# Design review: a minibinder against a Vibrio ABM domain-containing protein

The starting design was a helical minibinder of 86 residues, modelled against an ABM domain-containing protein from Vibrio. All structures and outcomes here were computed rather than measured, and real binding may differ.

Target sequence: MIHLTATLHAKADHKQTVRQLAQEMLAPTRQEQGCMRYELFEQQATEGMFLFQEQFVDQAAFDNHCQSEHFQKFIAALDGLLAEEPVLQFYSALN

Starting design: GDREVAERAYRIIQLVLRNLKRILREGRRRGPFTVEELVEALEEAVDEAAEKYGSFDSLVLLMIRLWRYMIEQNPEDFIRLVEKVR

Structure prediction before any mutation:
Amino acid sequence: MIHLTATLHAKADHKQTVRQLAQEMLAPTRQEQGCMRYELFEQQATEGMFLFQEQFVDQAAFDNHCQSEHFQKFIAALDGLLAEEPVLQFYSALN
Amino acid sequence: GDREVAERAYRIIQLVLRNLKRILREGRRRGPFTVEELVEALEEAVDEAAEKYGSFDSLVLLMIRLWRYMIEQNPEDFIRLVEKVR
């Protein structure tokens, strides 16, 4: 089980574009056979700060997600739109 | 504009993957890959793309870091995914 978060911080003049690109990731990622959770949030205190909460059944499922056409196009489309590099953090479940 | 930047970044990502596929196919004739050899192959593939495009955007660099992570976690699965690259 792979648990991670990904944080995106849009530039002030690109908030709407980043929001739309991030939302477009939901359907194709959720259709991946090994995707267990893929949720998108925008921070209440900071508009343009986005959080993905992600869960994949195993490492192979996560690797397949990263090699998918929709992921590679998403990463490419974000170039120049973010105020800082994305932050990815991996977690172990404690339950 | 932004579309042209996105198209360039996508082309760079695809070029790195095609270079990597070629390098791995050539190296496969010499035996199985270690994690270190796969990382070196990735670095070579990136260097070849850099010769063509000059510089990389920050998100292309993120994609390269994710590929390194995948190699370190499951090198055989990474090879299998690269072999499917067109």

The binder's helix 1 lay along the target from Q72 to D79. Helix 3 covered a largely hydrophobic surface that included target F62, F71, I75 and F90, with binder R65 forming a salt bridge to target E85. Helix 4 rested on target A60, D63 and Q67. This design was the first lead, and each trial was built on and compared with the current lead.

## Trial 1: V16→I and W67→F

Binder V16, in helix 1, had no steady target contact, and W67, in helix 3, only grazed target Q67. Following these replacements, the binder was predicted to bind far less tightly. It could not be placed confidently on the target, so neither the cause nor the responsible replacement was clear.

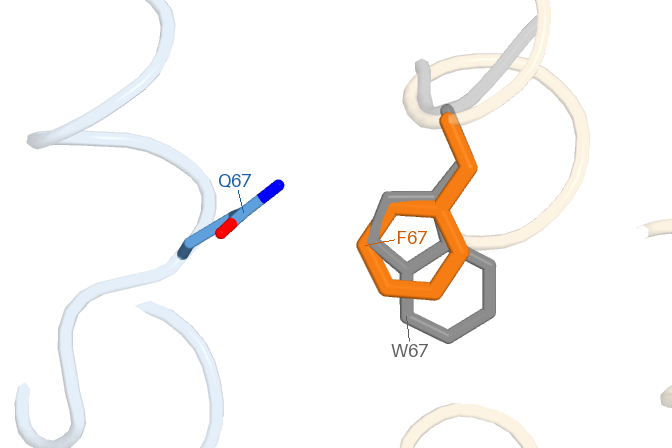
Binder W67→F beside target Q67, with the old side chain gray, the new one orange and the target blue. In every panel, a dashed line is a polar contact in that particular model; the text counts only contacts that most of the models share.

## Trial 2: Y10→F

Binder Y10, in helix 1, lay against target Q72 and K73. Placed in the current lead, phenylalanine seemed unfavorable to predicted binding, and no reliable pose emerged. Since only the hydroxyl was removed, that group probably mattered beside these polar residues.

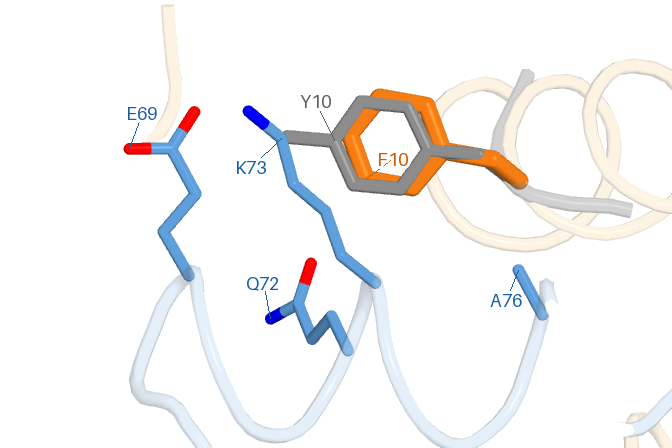
Binder Y10→F with target E69, Q72, K73 and A76.

## Trial 3: L62→F

Binder L62, in helix 3, rested on target P86. The computed effect of phenylalanine on binding was strongly favorable, and this variant became the current lead. The ring reached target I75 and L88 as well as P86, probably filling a hydrophobic hollow that leucine had left partly empty. Nearby, binder M63 gained contact with target I75, binder L66 met target F62, and the backbone of binder L59 hydrogen-bonded to target D79.

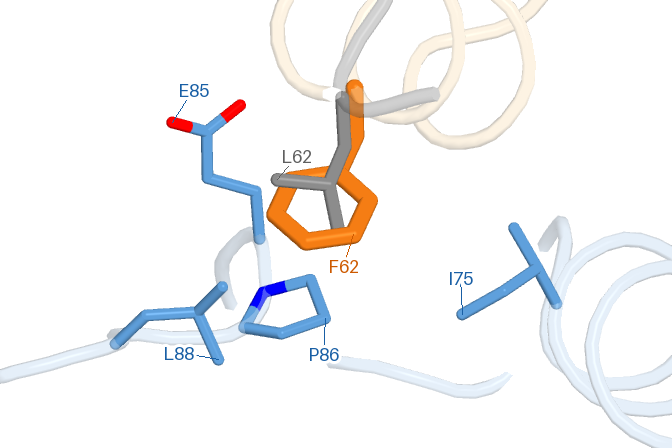
Binder L62→F with target I75, E85, P86 and L88.

## Trial 4: A6→T and F62→M

Binder A6, in helix 1, touched target A77, while binder F62 spanned target I75, P86 and L88. When the binder carried both replacements, its predicted affinity fell sharply. Threonine added target A76, but methionine missed L88, and the backbone bond to target D79 disappeared. Losing the ring was a plausible cause, though threonine may have contributed.

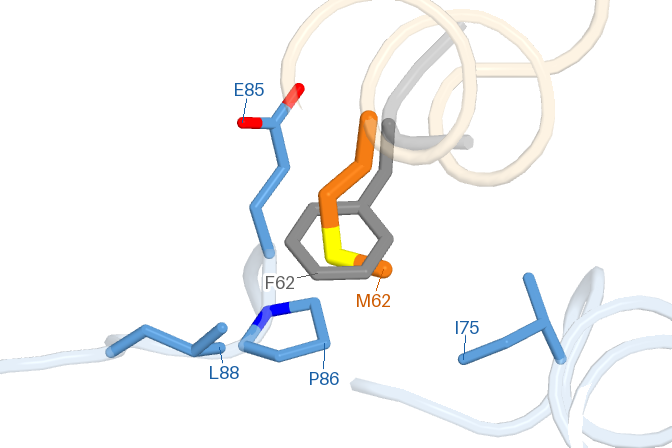
Binder F62→M with target I75, E85, P86 and L88.

## Trial 5: M63→N and M70→Y

In helix 3, binder M63 contacted target F71 and I75, and binder M70 contacted target D63, C66 and Q67. In this variant, modelled recognition of the target was much poorer, with no dependable pose. A polar amide on a hydrophobic patch, or a rigid ring replacing a flexible chain, could each have been responsible.

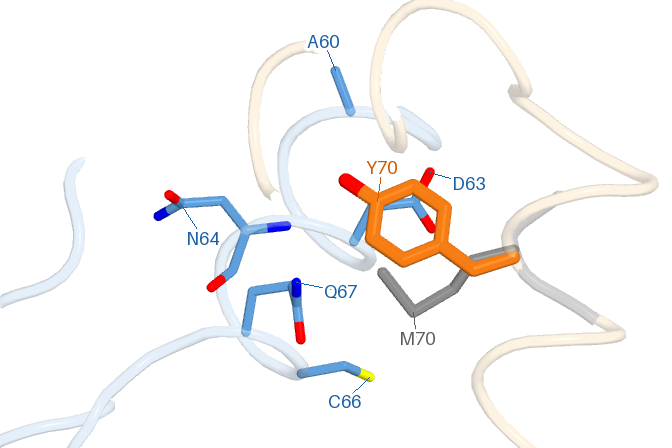
Binder M70→Y, laid onto the earlier design's pose, with target A60, D63, N64, C66 and Q67.

## Trial 6: Y69→W

Binder Y69, in helix 3, leaned on target F62 and F90. Given tryptophan, expected binding was essentially unaltered, and the current lead stayed. The larger ring kept both partners and added target Q59, while binder L66 lost target F62. Either aromatic residue apparently suited this site.

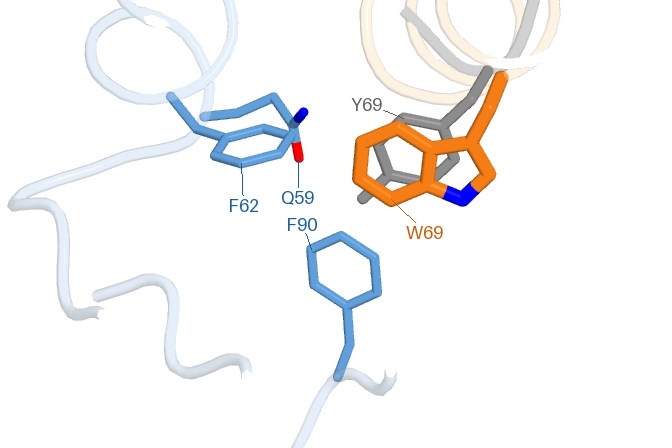
Binder Y69→W with target Q59, F62 and F90.

## Trial 7: Y10→E

In the current lead, binder Y10 covered target Q72, K73 and A76. With glutamate there, the binder was predicted to hold the target much less tightly. E10 only brushed target K73 and A76, binder A6 left target A77, and the backbone bond to target D79 was lost. An opposite charge near K73 seemed a poor substitute for the ring's broad packing surface.

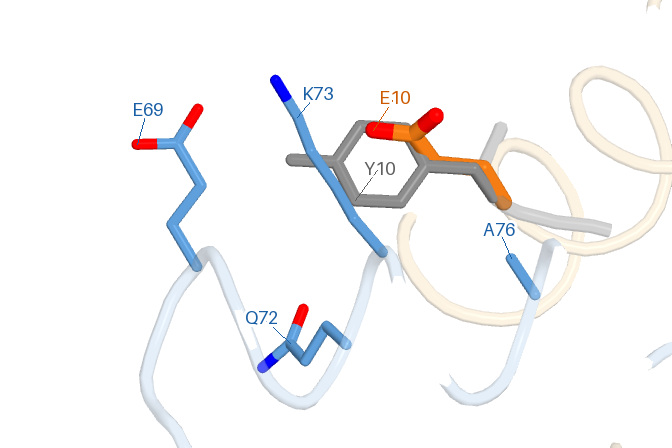
Binder Y10→E with target E69, Q72, K73 and A76.

## Trial 8: V5→S and A6→K

In helix 1, binder V5 touched target D79 and binder A6 touched target A77. The pair seemed inconsequential for predicted binding and was not kept. Serine hydrogen-bonded to D79 and lysine still lay on A77, while binder L59 lost its backbone bond to D79. This end of the helix appeared to accept polar side chains.

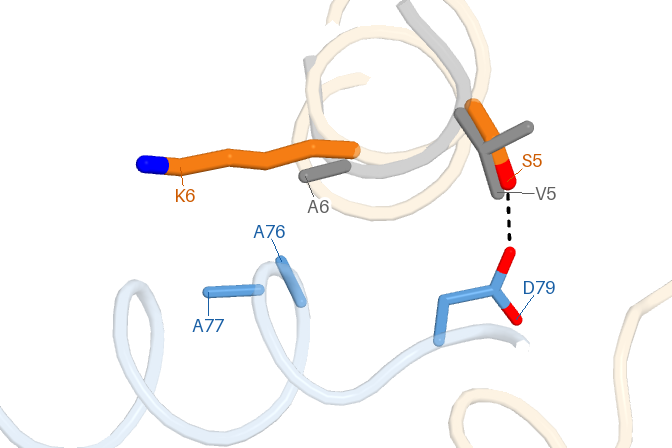
Binder V5→S and A6→K with target A76, A77 and D79.

## Trial 9: L81→Y

Binder L81, in helix 4, sat against target D63, N64 and Q67. Tyrosine's computed effect on binding was strongly unfavorable. It kept Q67 and hydrogen-bonded to target Q72 but left D63 and N64, and binder D77 lost target A60. The longer side chain may have unseated helix 4, at a cost the new bond could not repay.

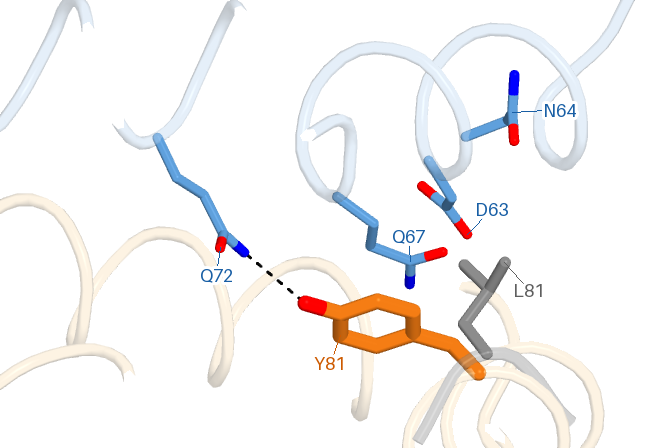
Binder L81→Y with target D63, N64, Q67 and Q72.

## Trial 10: D2→E and L17→F

Both helix 1 residues made only glancing contact, binder D2 with target H14 and L81, and binder L17 with target Q67 and Q72. With both replaced, predicted affinity dropped steeply. E2 packed against both its neighbors and hydrogen-bonded to H14, while binder F17 and W67 pressed on target Q67. However, binder M63, M70 and D77 lost target I75, Q67 and A60, respectively. The gains may have come at the expense of more useful packing.

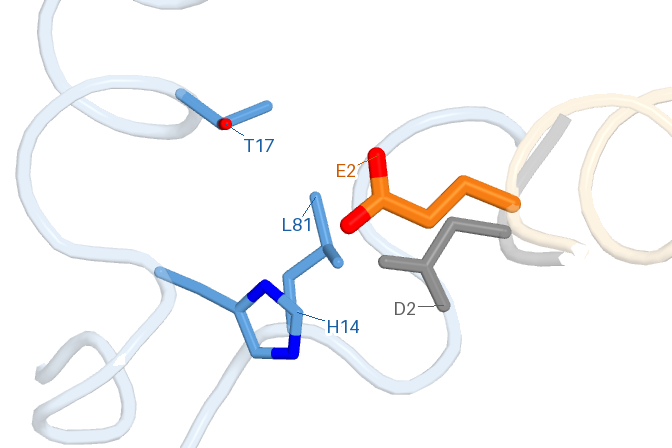
Binder D2→E with target H14, T17 and L81.

## Trial 11: D2→R and D77→N

Binder D2 skimmed target H14 and L81, while binder D77, in helix 4, touched target A60 and sat near the like-charged target D63. Modelled recognition was better in this variant, which became the current lead. R2 settled on target L81 and N77 kept A60, although the backbone bond to target D79 was lost. Removing two negative charges facing an acidic surface plausibly helped, but neither replacement was tested alone.

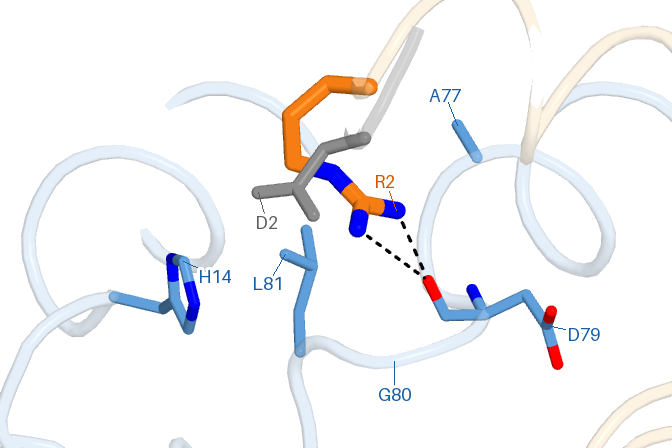
Binder D2→R with target H14, A77, D79, G80 and L81.

## Trial 12: A6→V and L66→F

Binder A6 now barely reached target A76 and A77, and binder L66, in helix 3, sat among target F62, C66 and F71. Given the two larger residues, expected binding was greatly diminished. Valine packed against both alanines, phenylalanine added target L88, and binder R2 bonded to the backbone of target A77, while binder V5 lost target D79. These contacts did not explain so large a drop, though crowding was possible.

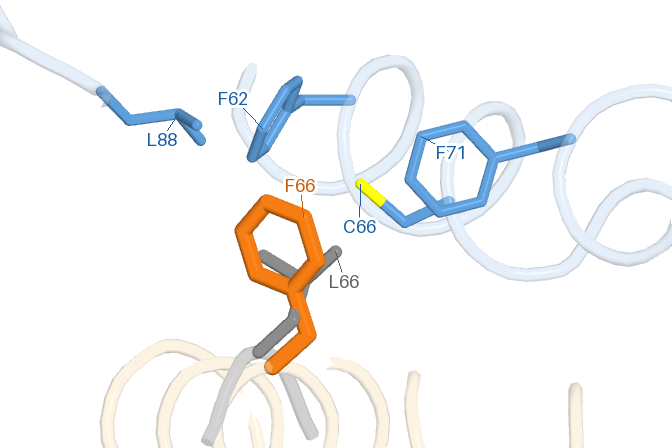
Binder L66→F with target F62, C66, F71 and L88.

## Trial 13: D57→S and M70→L

Binder D57, in a loop, lay against the like-charged target D79, and binder M70 touched target D63, C66 and Q67. After these replacements, the binder was predicted to bind about as tightly as the current lead, which was retained. S57 hydrogen-bonded to D79, binder N77 bonded to D63, and L70 traded Q67 for target F62. Binder L66 and Y69 lost that phenylalanine, and binder W67 lost a bond to Q67, so gains and losses may have cancelled.

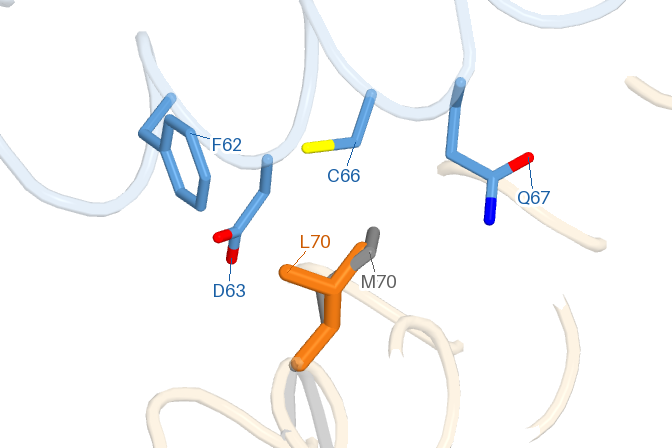
Binder M70→L with target F62, D63, C66 and Q67.

## Trial 14: I13→V

Binder I13, in helix 1, rested against target Q72. Valine appeared unfavorable to predicted binding. It still touched Q72, so the contacts offered no clear explanation, although one fewer carbon may have loosened the fit.

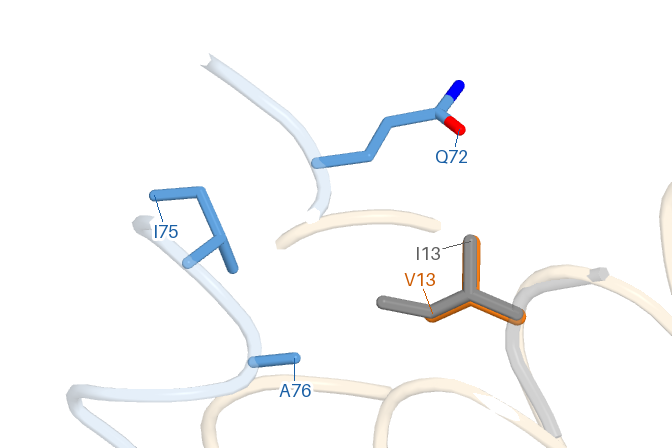
Binder I13→V with target Q72, I75 and A76.

## Trial 15: L17→K and R65→V

Binder L17 lightly touched target Q67 and Q72, and binder R65, in helix 3, paired with target E85. The computed effect of the replacements on binding was highly unfavorable. K17 hydrogen-bonded to Q72 and binder R2 to the backbone of target A77, but V65 made no lasting contact and binder M63 lost target I75. The missing salt bridge was a likely contributor, though its effect was not isolated.

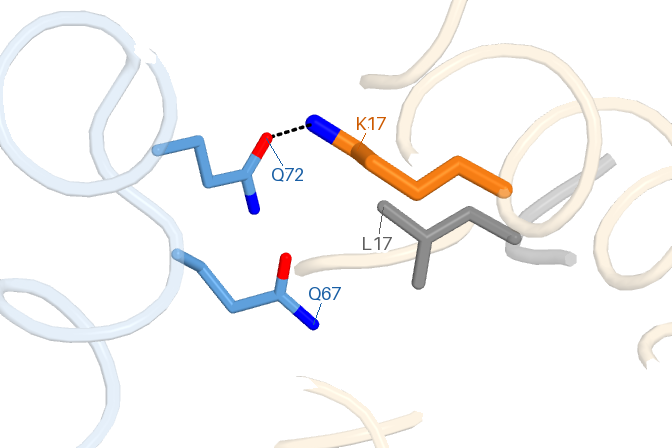
Binder L17→K with target Q67 and Q72.

## Trial 16: A41→V and M70→Q

Binder A41, in helix 2, had no steady target contact, whereas binder M70 lay across target D63, C66 and Q67. When the binder carried this pair, its predicted affinity fell. V41 stayed off the target and Q70 kept only D63, although the backbone bond to target D79 returned. Reduced packing by the polar glutamine was a likely reason, but an effect of valine on the fold could not be excluded.

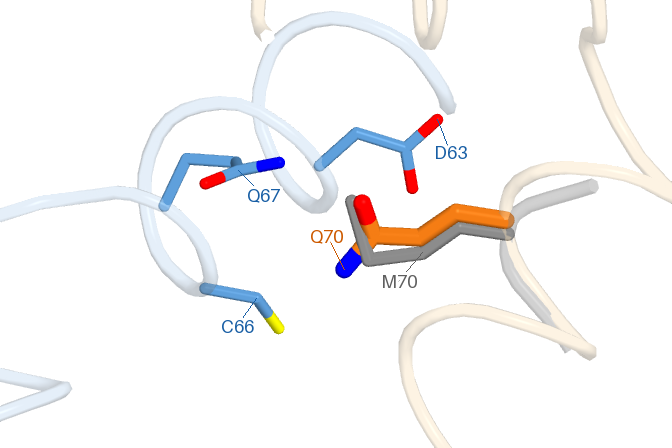
Binder M70→Q with target D63, C66 and Q67.

## Trial 17: Y10→V and L59→A

Binder Y10 covered target Q72, K73 and A76, and binder L59, in helix 3, reached target I75, L78, D79, L82 and P86. In this variant, modelled recognition was poorer. V10 only grazed A76, and A59 kept just I75 and D79. Binder S58 and A59 formed hydrogen bonds to D79 and binder A6 settled on A76, which may have partly offset the lost packing.

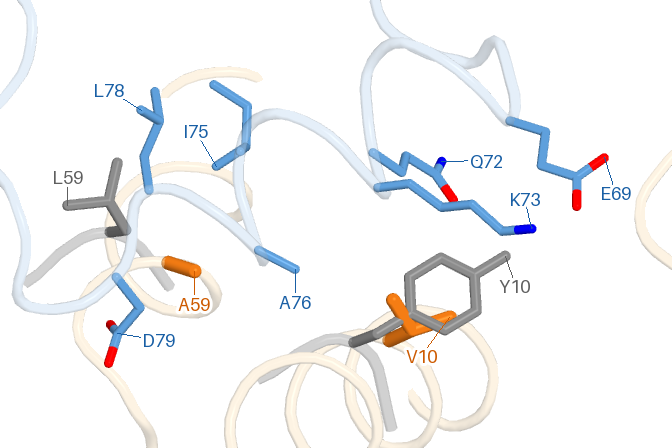
Binder Y10→V and L59→A with target Q72, K73, I75, A76, L78 and D79.

## Trial 18: V5→R and L59→V

Binder V5 touched target D79, as did binder L59, which also met target I75, L78, L82 and P86. Given these replacements, expected binding improved, and the variant became the current lead. R5 formed a salt bridge with D79, while V59 kept I75, L78 and D79 but gave up L82 and P86. The new charge pair was a plausible source of the gain, though valine's share was unknown.

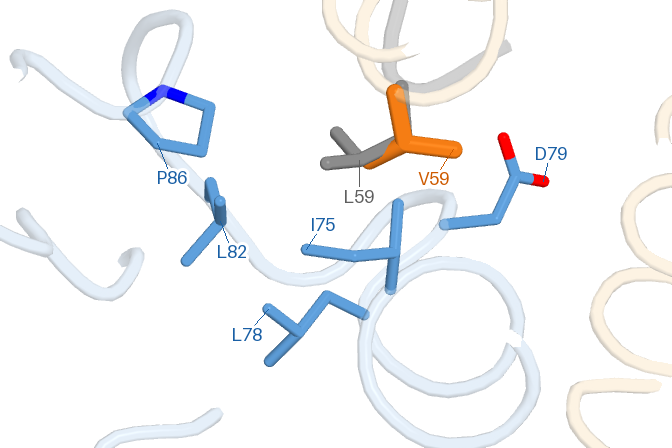
Binder L59→V with target I75, L78, D79, L82 and P86.

## Trial 19: R5→K and L66→R

Binder R5 paired with target D79, and binder L66 nestled against target F62, C66 and F71. Following these replacements, the binder was predicted to bind far less tightly. K5 scarcely reached D79, and R66 abandoned leucine's partners for target L88. Binder A9 also lost D79, and binder Y69 lost target F62 and F90. Both the broken salt bridge and a charge in the hydrophobic patch could have hurt.

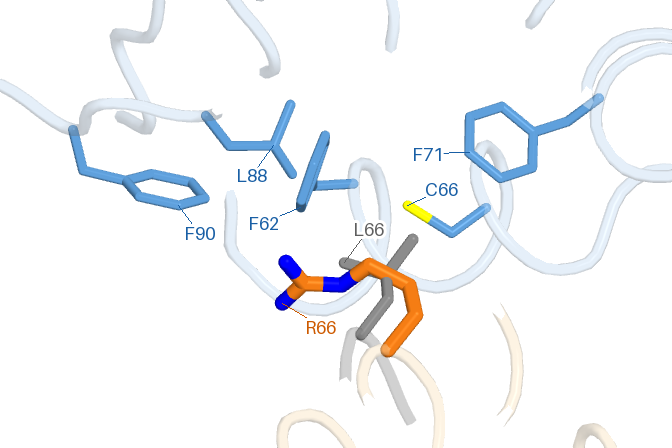
Binder L66→R with target F62, C66, F71, L88 and F90.

## The design with D2→R, V5→R, L59→V, L62→F and D77→N

The best design came from trial 18 and also carried the replacements from trials 3 and 11. Its predicted binding was far better than that of the start, and its interface was modelled with confidence.

Final design: GRRERAERAYRIIQLVLRNLKRILREGRRRGPFTVEELVEALEEAVDEAAEKYGSFDSVVLFMIRLWRYMIEQNPENFIRLVEKVR

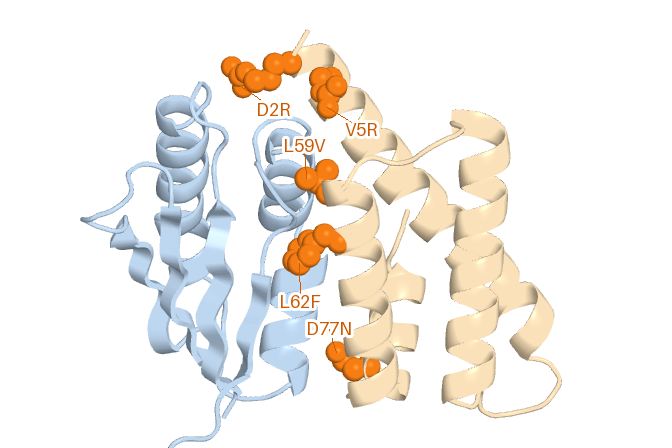
The whole final complex, with the target pale blue, the binder pale orange and side chains that differ from the start as orange spheres.

## What the target wanted from a binder

The predictions favored a hydrophobic face on helix 3. The clearest preference was for phenylalanine at binder position 62, against target I75, P86 and L88. Around it, the best design had valine at 59, methionine at 63 and 70, and leucine at 66, while position 69 accepted tyrosine or tryptophan. Single replacements also supported keeping binder Y10 and I13 against target Q72, and binder L81 against target D63, N64 and Q67.

At the acidic rim, the favored design had arginines at binder positions 5 and 65, pairing with target D79 and E85, along with arginine at 2 and a neutral asparagine at 77. These preferences rested on paired replacements and were less certain.

The predictions argued against trimming binder positions 10 and 13 or placing tyrosine at 81. More tentatively, they disfavored polar or charged residues at 63, 66 and 70, and aromatic rings at 17, 66 and 70. Variants that gained hydrogen bonds while giving up established packing generally fared worse.